# Varying a nanobody against bacterial ribonuclease P protein

A tyrosine on a helix of the bacterial ribonuclease P protein component presents its ring to several hydrophobic side chains from a nanobody's CDR3 loop. The designs below mutate that nanobody one residue at a time.

Target sequence: MGQNTEPATFPRDLRLTQAEQYQRVFAGSSRFGNRYITFLAKENQLEHPRLGMAIAKKSVKRAVDRNRIKRLVRESFRTNSTTLPSVDLVVMCRPLILELDNASVLQQIEQQWHYIRKKMGKAPHSEAS

Starting nanobody: QVQLVETGGGLVQPGGSLRLSCTASGFTDGDSVDNWVRQAPGKGLEWLSSISSRGGTILYADSVKGRFTISRDNAKNTLYLQMNSLQPDDTAVYFCAKLVFDSSGLVEMYWGQGTQVTVSS

Here is the predicted structure of the unmutated complex.
């Protein structure tokens, strides 16, 4: 259960907000995902990750559904951002994600954070598991 | 309401050329990034090139750099991909994709239906 108050956007410095930032990620990134959701991740030269979302209207037709997915991704990112490597991320999803309830969507997202940390993070995260 | 339509695909011999077009309709003016992406048989999506609406920044994947040229005609709302020196491994469905930014920096992504390019002797 989330609180449905006036939404505060996550901090601007943690977001991809410029066209060139998205272009850079699309041009050369590591790809993570499954049949529900895809993350493109590219190392940045910052001390923190950044998140952008490119959820296609053709993939998720209704705005309410796109907003639901965006909210879940932002929630998960906020709680994980301090442990993620310094990467720029672009999130996309496939229509099949609409068959999942919120808990299941979050589980899929959390799985991708695990793989991103393992491949692009420091070795200690991999060794501790 | 909004629509992207690719045209210009077809059958071409190795070493040949094609020009793809992607006509956009129903979009409001604003920041965007236009992309060409392809999907070869049995493969995942491969990003090829992009052009930004505001800065005119152009990027290419290494696999097509020097052979493909992206361009845009704003008066016609049309994105182009000039493809030269085509080889059999360029055979794919080619899609245009448009990222559209609102005033708060939120992004929506639109895809066309794709156009088939086949390079074969």
């Amino acid at each position: 259960m989330g609180q449905n108050t006036e939404p505060a956007t996550f901090p601007r410095d943690l977001r991809l907000t410029q066209a060139e930032q998205y272009q850079r990620v699309f041009a050369g990134s590591s790809r993570f995902g499954n049949r529900y959701i895809t993350f493109l991740a590219k190392e940045n030269q910052l001390e923190h990750p950044r998140l952008g979302m490119a959820i296609a209207k053709k993939s998720v037709k209704r705005a309410v559904d796109r907003n639901r997915i965006k909210r879940l991704v932002r929630e998960s990112f906020r709680t994980n951002s301090t442990t993620l490597p310094s990467v720029d991320l672009v999130v996309m999803c496939r229509p099949l994600i609409l068959e999942l309830d919120n808990a299941s969507v979050l589980q899929q997202i959390e799985q991708q954070w695990h793989y991103i940390r393992k491949k692009m993070g420091k070795a200690p995260h991999s060794e501790a598991s | 309401q909004v629509q992207l339509v690719e045209t210009g695909g077809g059958l071409v011999q190795p070493g040949g050329s094609l020009r793809l077009s992607c006509t956009a309709s129903g979009f409001t003016d604003g920041d965007s990034v236009d992309n060409w992406v392809r999907q070869a048989p049995g493969k995942g999506l491969e990003w090829l090139s992009s052009i930004s609406s505001r800065g005119g920044t152009i990027l290419y994947a290494d696999s097509v750099k020097g052979r493909f040229t992206i361009s845009r005609d704003n008066a016609k709302n049309t994105l182009y991909l000039q493809m030269n020196s085509l080889q059999p491994d360029d055979t794919a469905v080619y899609f245009c994709a448009k990222l559209v930014f609102d005033s708060s920096g939120l992004v929506e992504m639109y895809w066309g239906q794709g156009t088939q390019v086949t390079v074969s002797s």

All structures, and every gain, loss or lack of change in binding, are computed rather than measured. Residues are numbered sequentially along each chain, not by an antibody scheme. Each design is made from and compared with the reference, the best nanobody so far.

## 1. Glycine 55 to serine

Gly55, in the nanobody's CDR2, only grazes the target's Glu20. Serine here is predicted to boost binding. It hydrogen-bonds to Glu20, while the nanobody's Thr57 gives up its own bond to that residue. The new hydroxyl may be better placed to meet the carboxylate, and Ser55 joins the reference.

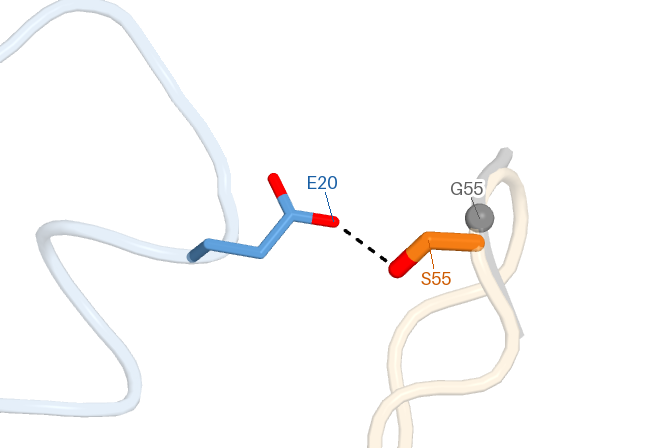
Glycine 55 to serine beside target Glu20, with the old residue in gray, the new in orange and target residues in blue. In every panel, a dashed line is a polar contact in that particular model; the discussion ignores those that don't recur across predictions.

## 2. Leucine 99 to glutamate

Leu99 of CDR3 rests against the target's Tyr22 and Phe26. Glutamate is expected to reduce affinity sharply, so leucine stays. No reliable binding arrangement emerges, probably because these aromatic rings cannot compensate a carboxylate for the water it would shed.

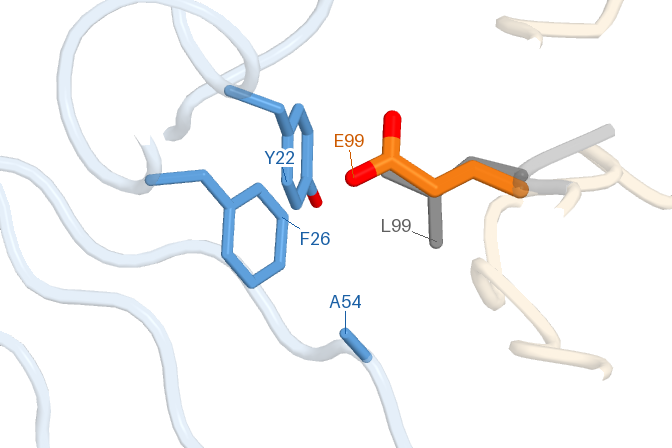
Leucine 99 to glutamate, with target Tyr22, Phe26 and Ala54.

## 3. Glutamate 108 to aspartate

In CDR3, Glu108 forms a salt bridge with the target's Arg66. Shortening it is predicted to be harmless, though no improvement. Asp108 instead lies against the target's Lys57 and pairs with its charge, apparently an even trade. The reference keeps glutamate.

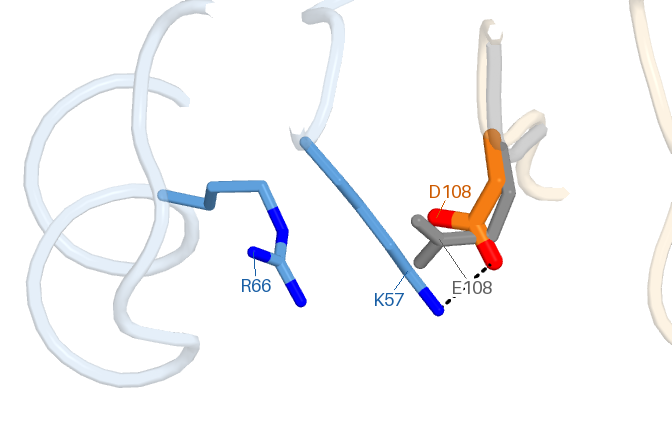
Glutamate 108 to aspartate, with target Lys57 and Arg66.

## 4. Methionine 109 to valine

Met109 of CDR3 covers the target's Ala54 and Ala56, and its backbone hydrogen-bonds to that of target Lys57. With valine, computed binding goes down steeply. The complex is too uncertain to read, but a short side chain that branches next to the backbone may fit this patch poorly. Methionine stays.

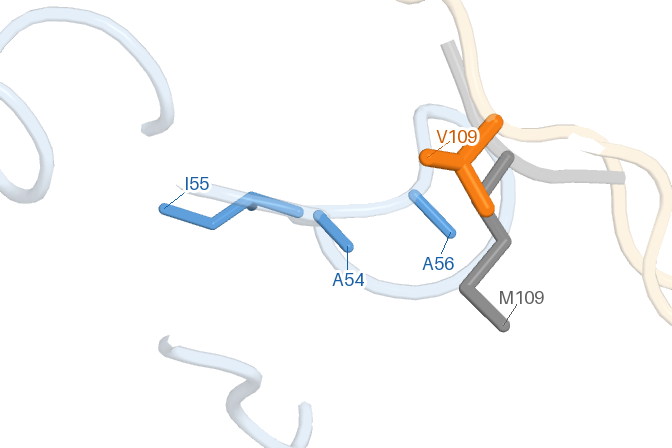
Methionine 109 to valine, with target Ala54, Ile55 and Ala56.

## 5. Tyrosine 110 to arginine

Tyr110 of CDR3 lies along the target's Lys57 and hydrogen-bonds to it. Arginine is computed to be highly unfavorable and is dropped. No dependable complex is found, plausibly because the mutation removes a ring that supports the lysine and puts like charges together.

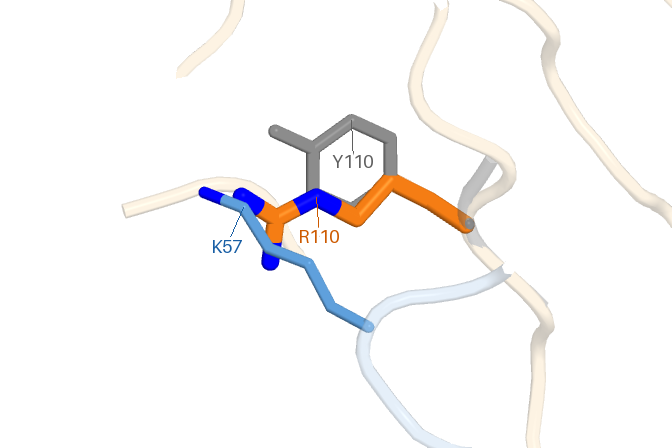
Tyrosine 110 to arginine, overlaid on the reference's pose beside target Lys57.

## 6. Methionine 109 to leucine

The nanobody's Met109 contacts target Ala54 and Ala56 and the backbone of Lys57. Leucine is predicted to be helpful. It covers both alanines, although the backbone hydrogen bond is no longer seen. The contacts do not explain the gain, but a less flexible side chain may cost less to hold in place. Leu109 is carried forward.

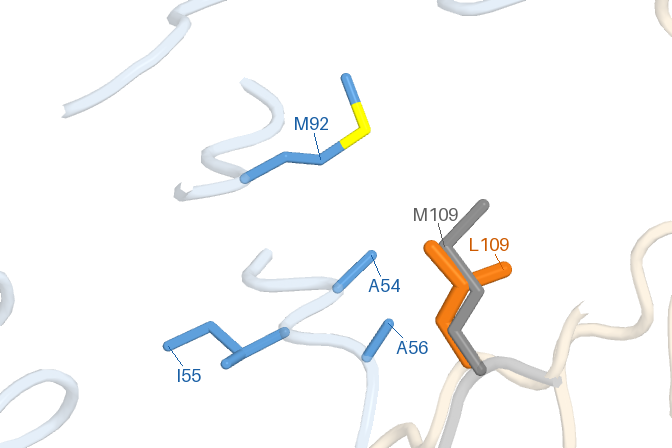
Methionine 109 to leucine, with target Ala54, Ile55, Ala56 and Met92.

## 7. Serine 52 to methionine

Ser52 of CDR2 sits just within reach of the target's Ala19, Glu20 and Gln23. Methionine is predicted to diminish binding and is not kept. It presses against these residues, but the nanobody loses the hydrogen bonds from Ser55 to Glu20 and from Tyr110 to Lys57, along with Thr57's packing against Gln23. The added contact may not repay those losses.

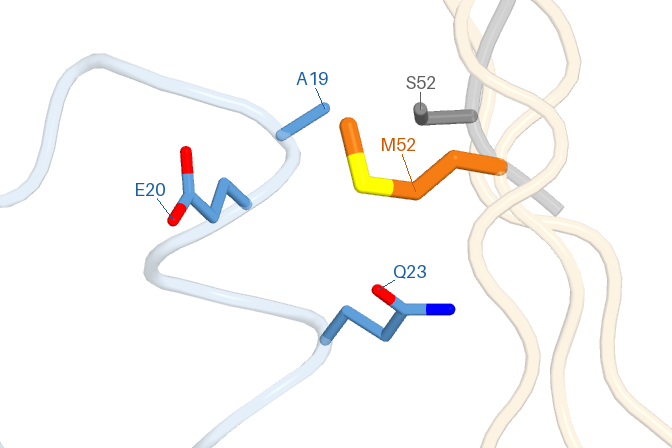
Serine 52 to methionine, with target Ala19, Glu20 and Gln23.

## 8. Valine 107 to tyrosine

Val107 of CDR3 leans on the target's Tyr22. The mutation is predicted to be very harmful, so valine remains. The nanobody has no convincing placement, which suggests that the space beside Tyr22 is too tight for another ring.

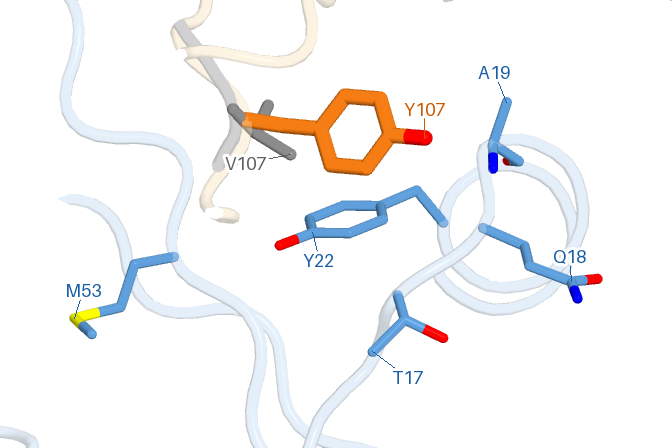
Valine 107 to tyrosine, with target Thr17, Gln18, Ala19, Tyr22 and Met53.

## 9. Leucine 109 to tyrosine

The reference's Leu109 sits over target Ala54 and Ala56. Tyrosine is expected to reduce affinity greatly and is set aside. There are no trustworthy contacts to inspect, but a rigid ring with a polar tip is probably too bulky here.

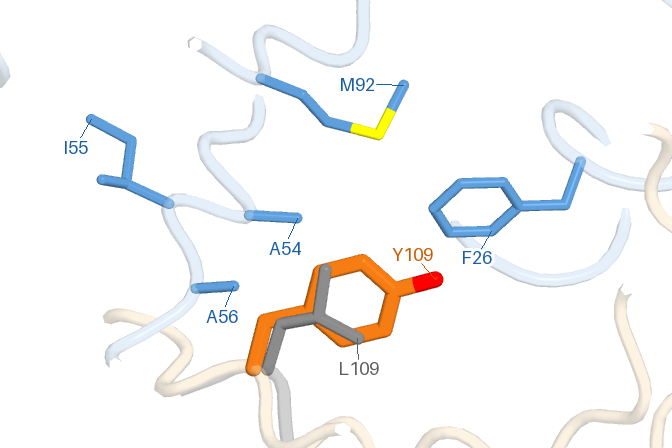
Leucine 109 to tyrosine, with target Phe26, Ala54, Ile55, Ala56 and Met92.

## 10. Leucine 109 to isoleucine

This mutation moves the branch of the side chain covering target Ala54 and Ala56 without changing its size. Computed binding goes down. Ile109 reaches only Ala54, and the nanobody's Thr57 stops packing against target Gln23. Branching near the backbone seems to leave the patch partly uncovered, so leucine stays.

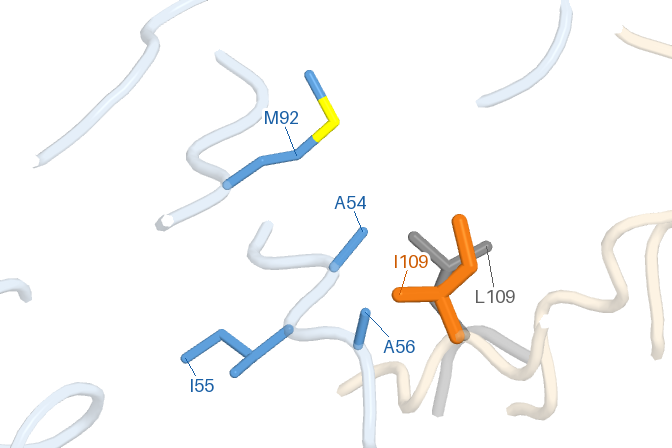
Leucine 109 to isoleucine, with target Ala54, Ile55, Ala56 and Met92.

## 11. Serine 52 to glycine

The nanobody's Ser52 brushes target Ala19, Glu20 and Gln23. Removing its side chain leaves computed binding about level, and the reference stands. Gly52 skims only Gln23, while nanobody Leu109 gains a backbone hydrogen bond to target Lys57. The serine hydroxyl appears to contribute little.

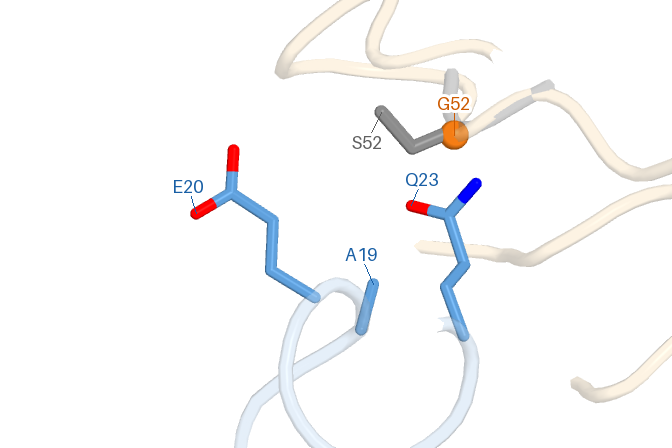
Serine 52 to glycine, with target Ala19, Glu20 and Gln23.

## 12. Leucine 109 to alanine

Here the side chain spanning target Ala54 and Ala56 shrinks to a methyl group. This is predicted to diminish binding severely, and leucine is retained. The bound arrangement becomes uncertain, presumably because alanine leaves too much hydrophobic space unfilled.

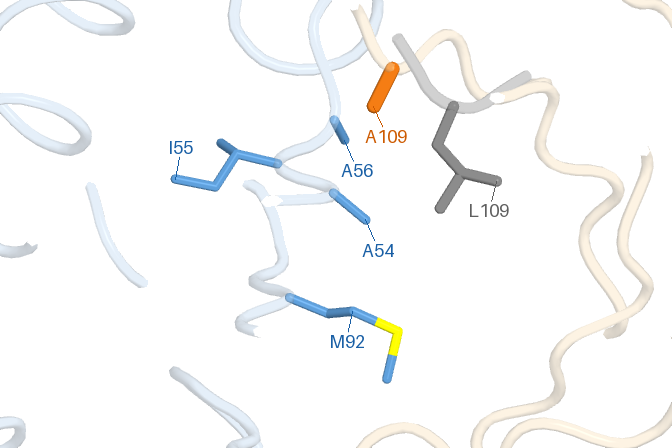
Leucine 109 to alanine, with target Ala54, Ile55, Ala56 and Met92.

## 13. Glutamate 108 to aspartate

In the current reference, Glu108 forms salt bridges with target Arg66 and Lys70. Aspartate is computed to be neutral and is not adopted. It makes only glancing contact with target Lys57, Arg66 and Lys70. Elsewhere, nanobody Thr57 gains packing against target Glu20, and nanobody Ser50 loses packing against target Gln23. The salt bridges at 108 thus seem dispensable.

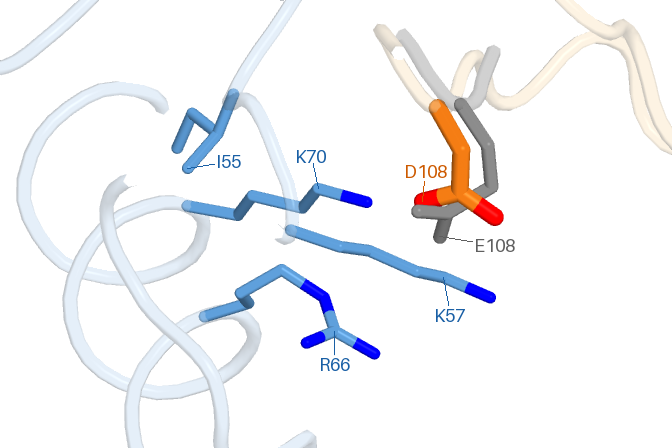
Glutamate 108 to aspartate, with target Ile55, Lys57, Arg66 and Lys70.

## 14. Leucine 106 to glutamate

Leu106 of CDR3 has no consistent contact with the target. Glutamate is expected to enhance affinity substantially. It forms salt bridges with Lys70 and Arg74 on a target helix, and nanobody Thr57 settles against target Glu20. The likely reason is that an idle hydrophobic side chain becomes a partner for nearby positive charges. Glu106 enters the reference.

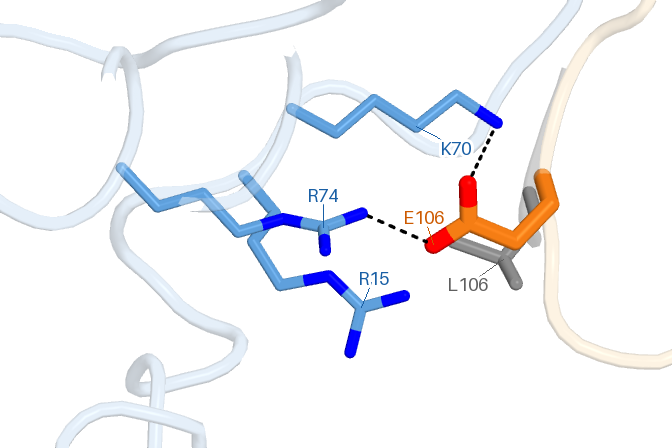
Leucine 106 to glutamate, with target Arg15, Lys70 and Arg74.

## 15. Threonine 57 to asparagine

Thr57 of CDR2 touches target Glu20 and Gln23 and makes a backbone hydrogen bond to the latter. Asparagine is predicted to make little difference, so threonine stays. Asn57 keeps the Glu20 contact and backbone bond but trades packing against Gln23 for a further hydrogen bond. Nanobody Tyr110 loses its bond to target Lys57, and these changes may cancel.

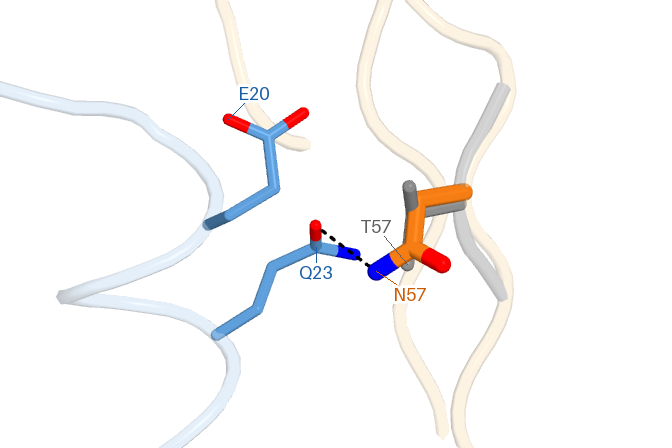
Threonine 57 to asparagine, with target Glu20 and Gln23.

## 16. Serine 52 to isoleucine

The nanobody's Ser52 lightly touches target Ala19, Glu20 and Gln23. Isoleucine is predicted to be harmless, without enough benefit to be kept. It fits against these residues, while the nanobody loses Leu45's backbone bond to target Arg31, Ser55's bond to Glu20 and Thr57's packing against Glu20. Methionine makes a similar trade in design 7 and fares worse, so bulk alone does not explain this position.

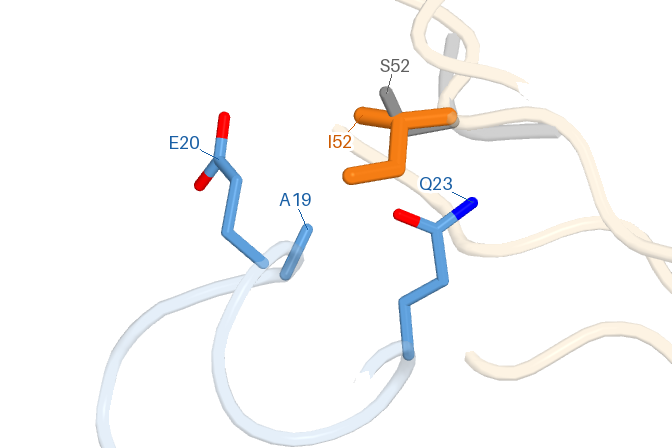
Serine 52 to isoleucine, with target Ala19, Glu20 and Gln23.

## 17. Leucine 109 to methionine

The nanobody's Leu109 now covers target Ala54 and Ala56 and shares a backbone hydrogen bond with target Lys57. With methionine restored, computed binding hardly moves, and the reference is unchanged. Met109 makes the same contacts, suggesting that leucine's earlier advantage depends on the surrounding sequence.

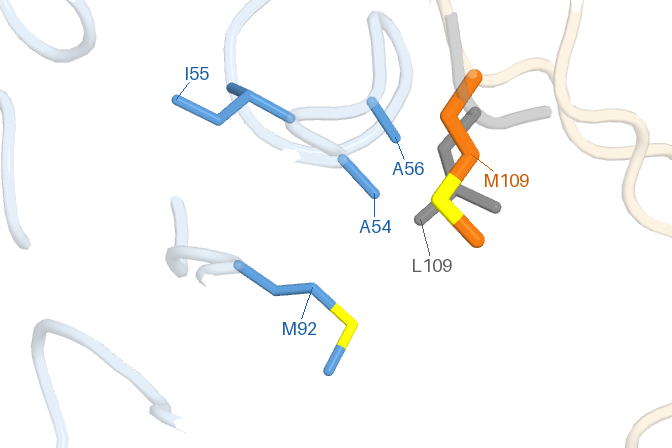
Leucine 109 to methionine, with target Ala54, Ile55, Ala56 and Met92.

## The resulting nanobody

The best overall is design 14, which combines glycine 55 to serine, methionine 109 to leucine and leucine 106 to glutamate. It is predicted to bind far better than the start, and its interface is modelled with confidence.

Final nanobody: QVQLVETGGGLVQPGGSLRLSCTASGFTDGDSVDNWVRQAPGKGLEWLSSISSRSGTILYADSVKGRFTISRDNAKNTLYLQMNSLQPDDTAVYFCAKLVFDSSGEVELYWGQGTQVTVSS

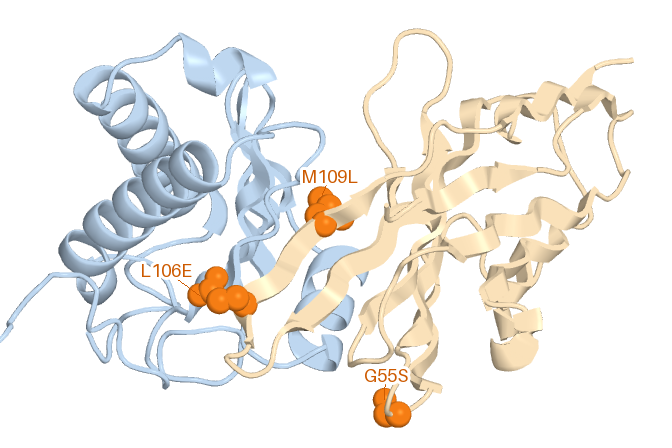
The whole final complex, with the target in pale blue, the nanobody in pale orange and the side chains that differ from the start as orange spheres.

## What this target wants from a binder

The predictions favor a hydrophobic center. The nanobody's Leu99, Phe101 and Val107 gather around target Tyr22, and its framework Trp47 covers target Phe26 and Ala27. Position 109 does best with leucine or methionine, which span target Ala54 and Ala56.

Around that center, they favor polar partners. Glutamate at 106 meets target Lys70 and Arg74 and brings the largest predicted gain. Serine at 55 bonds to target Glu20, and tyrosine at 110 supports target Lys57. Either acid serves at nanobody position 108, and threonine or asparagine at 57. Position 52 accepts serine, glycine or isoleucine.

The predictions argue against glutamate at 99, tyrosine at 107, arginine at 110, methionine at 52, and alanine, valine, isoleucine or tyrosine at 109. Overall, they favor negative charge facing the target's basic helix and closely fitted nonpolar side chains against its aromatic rings and alanines.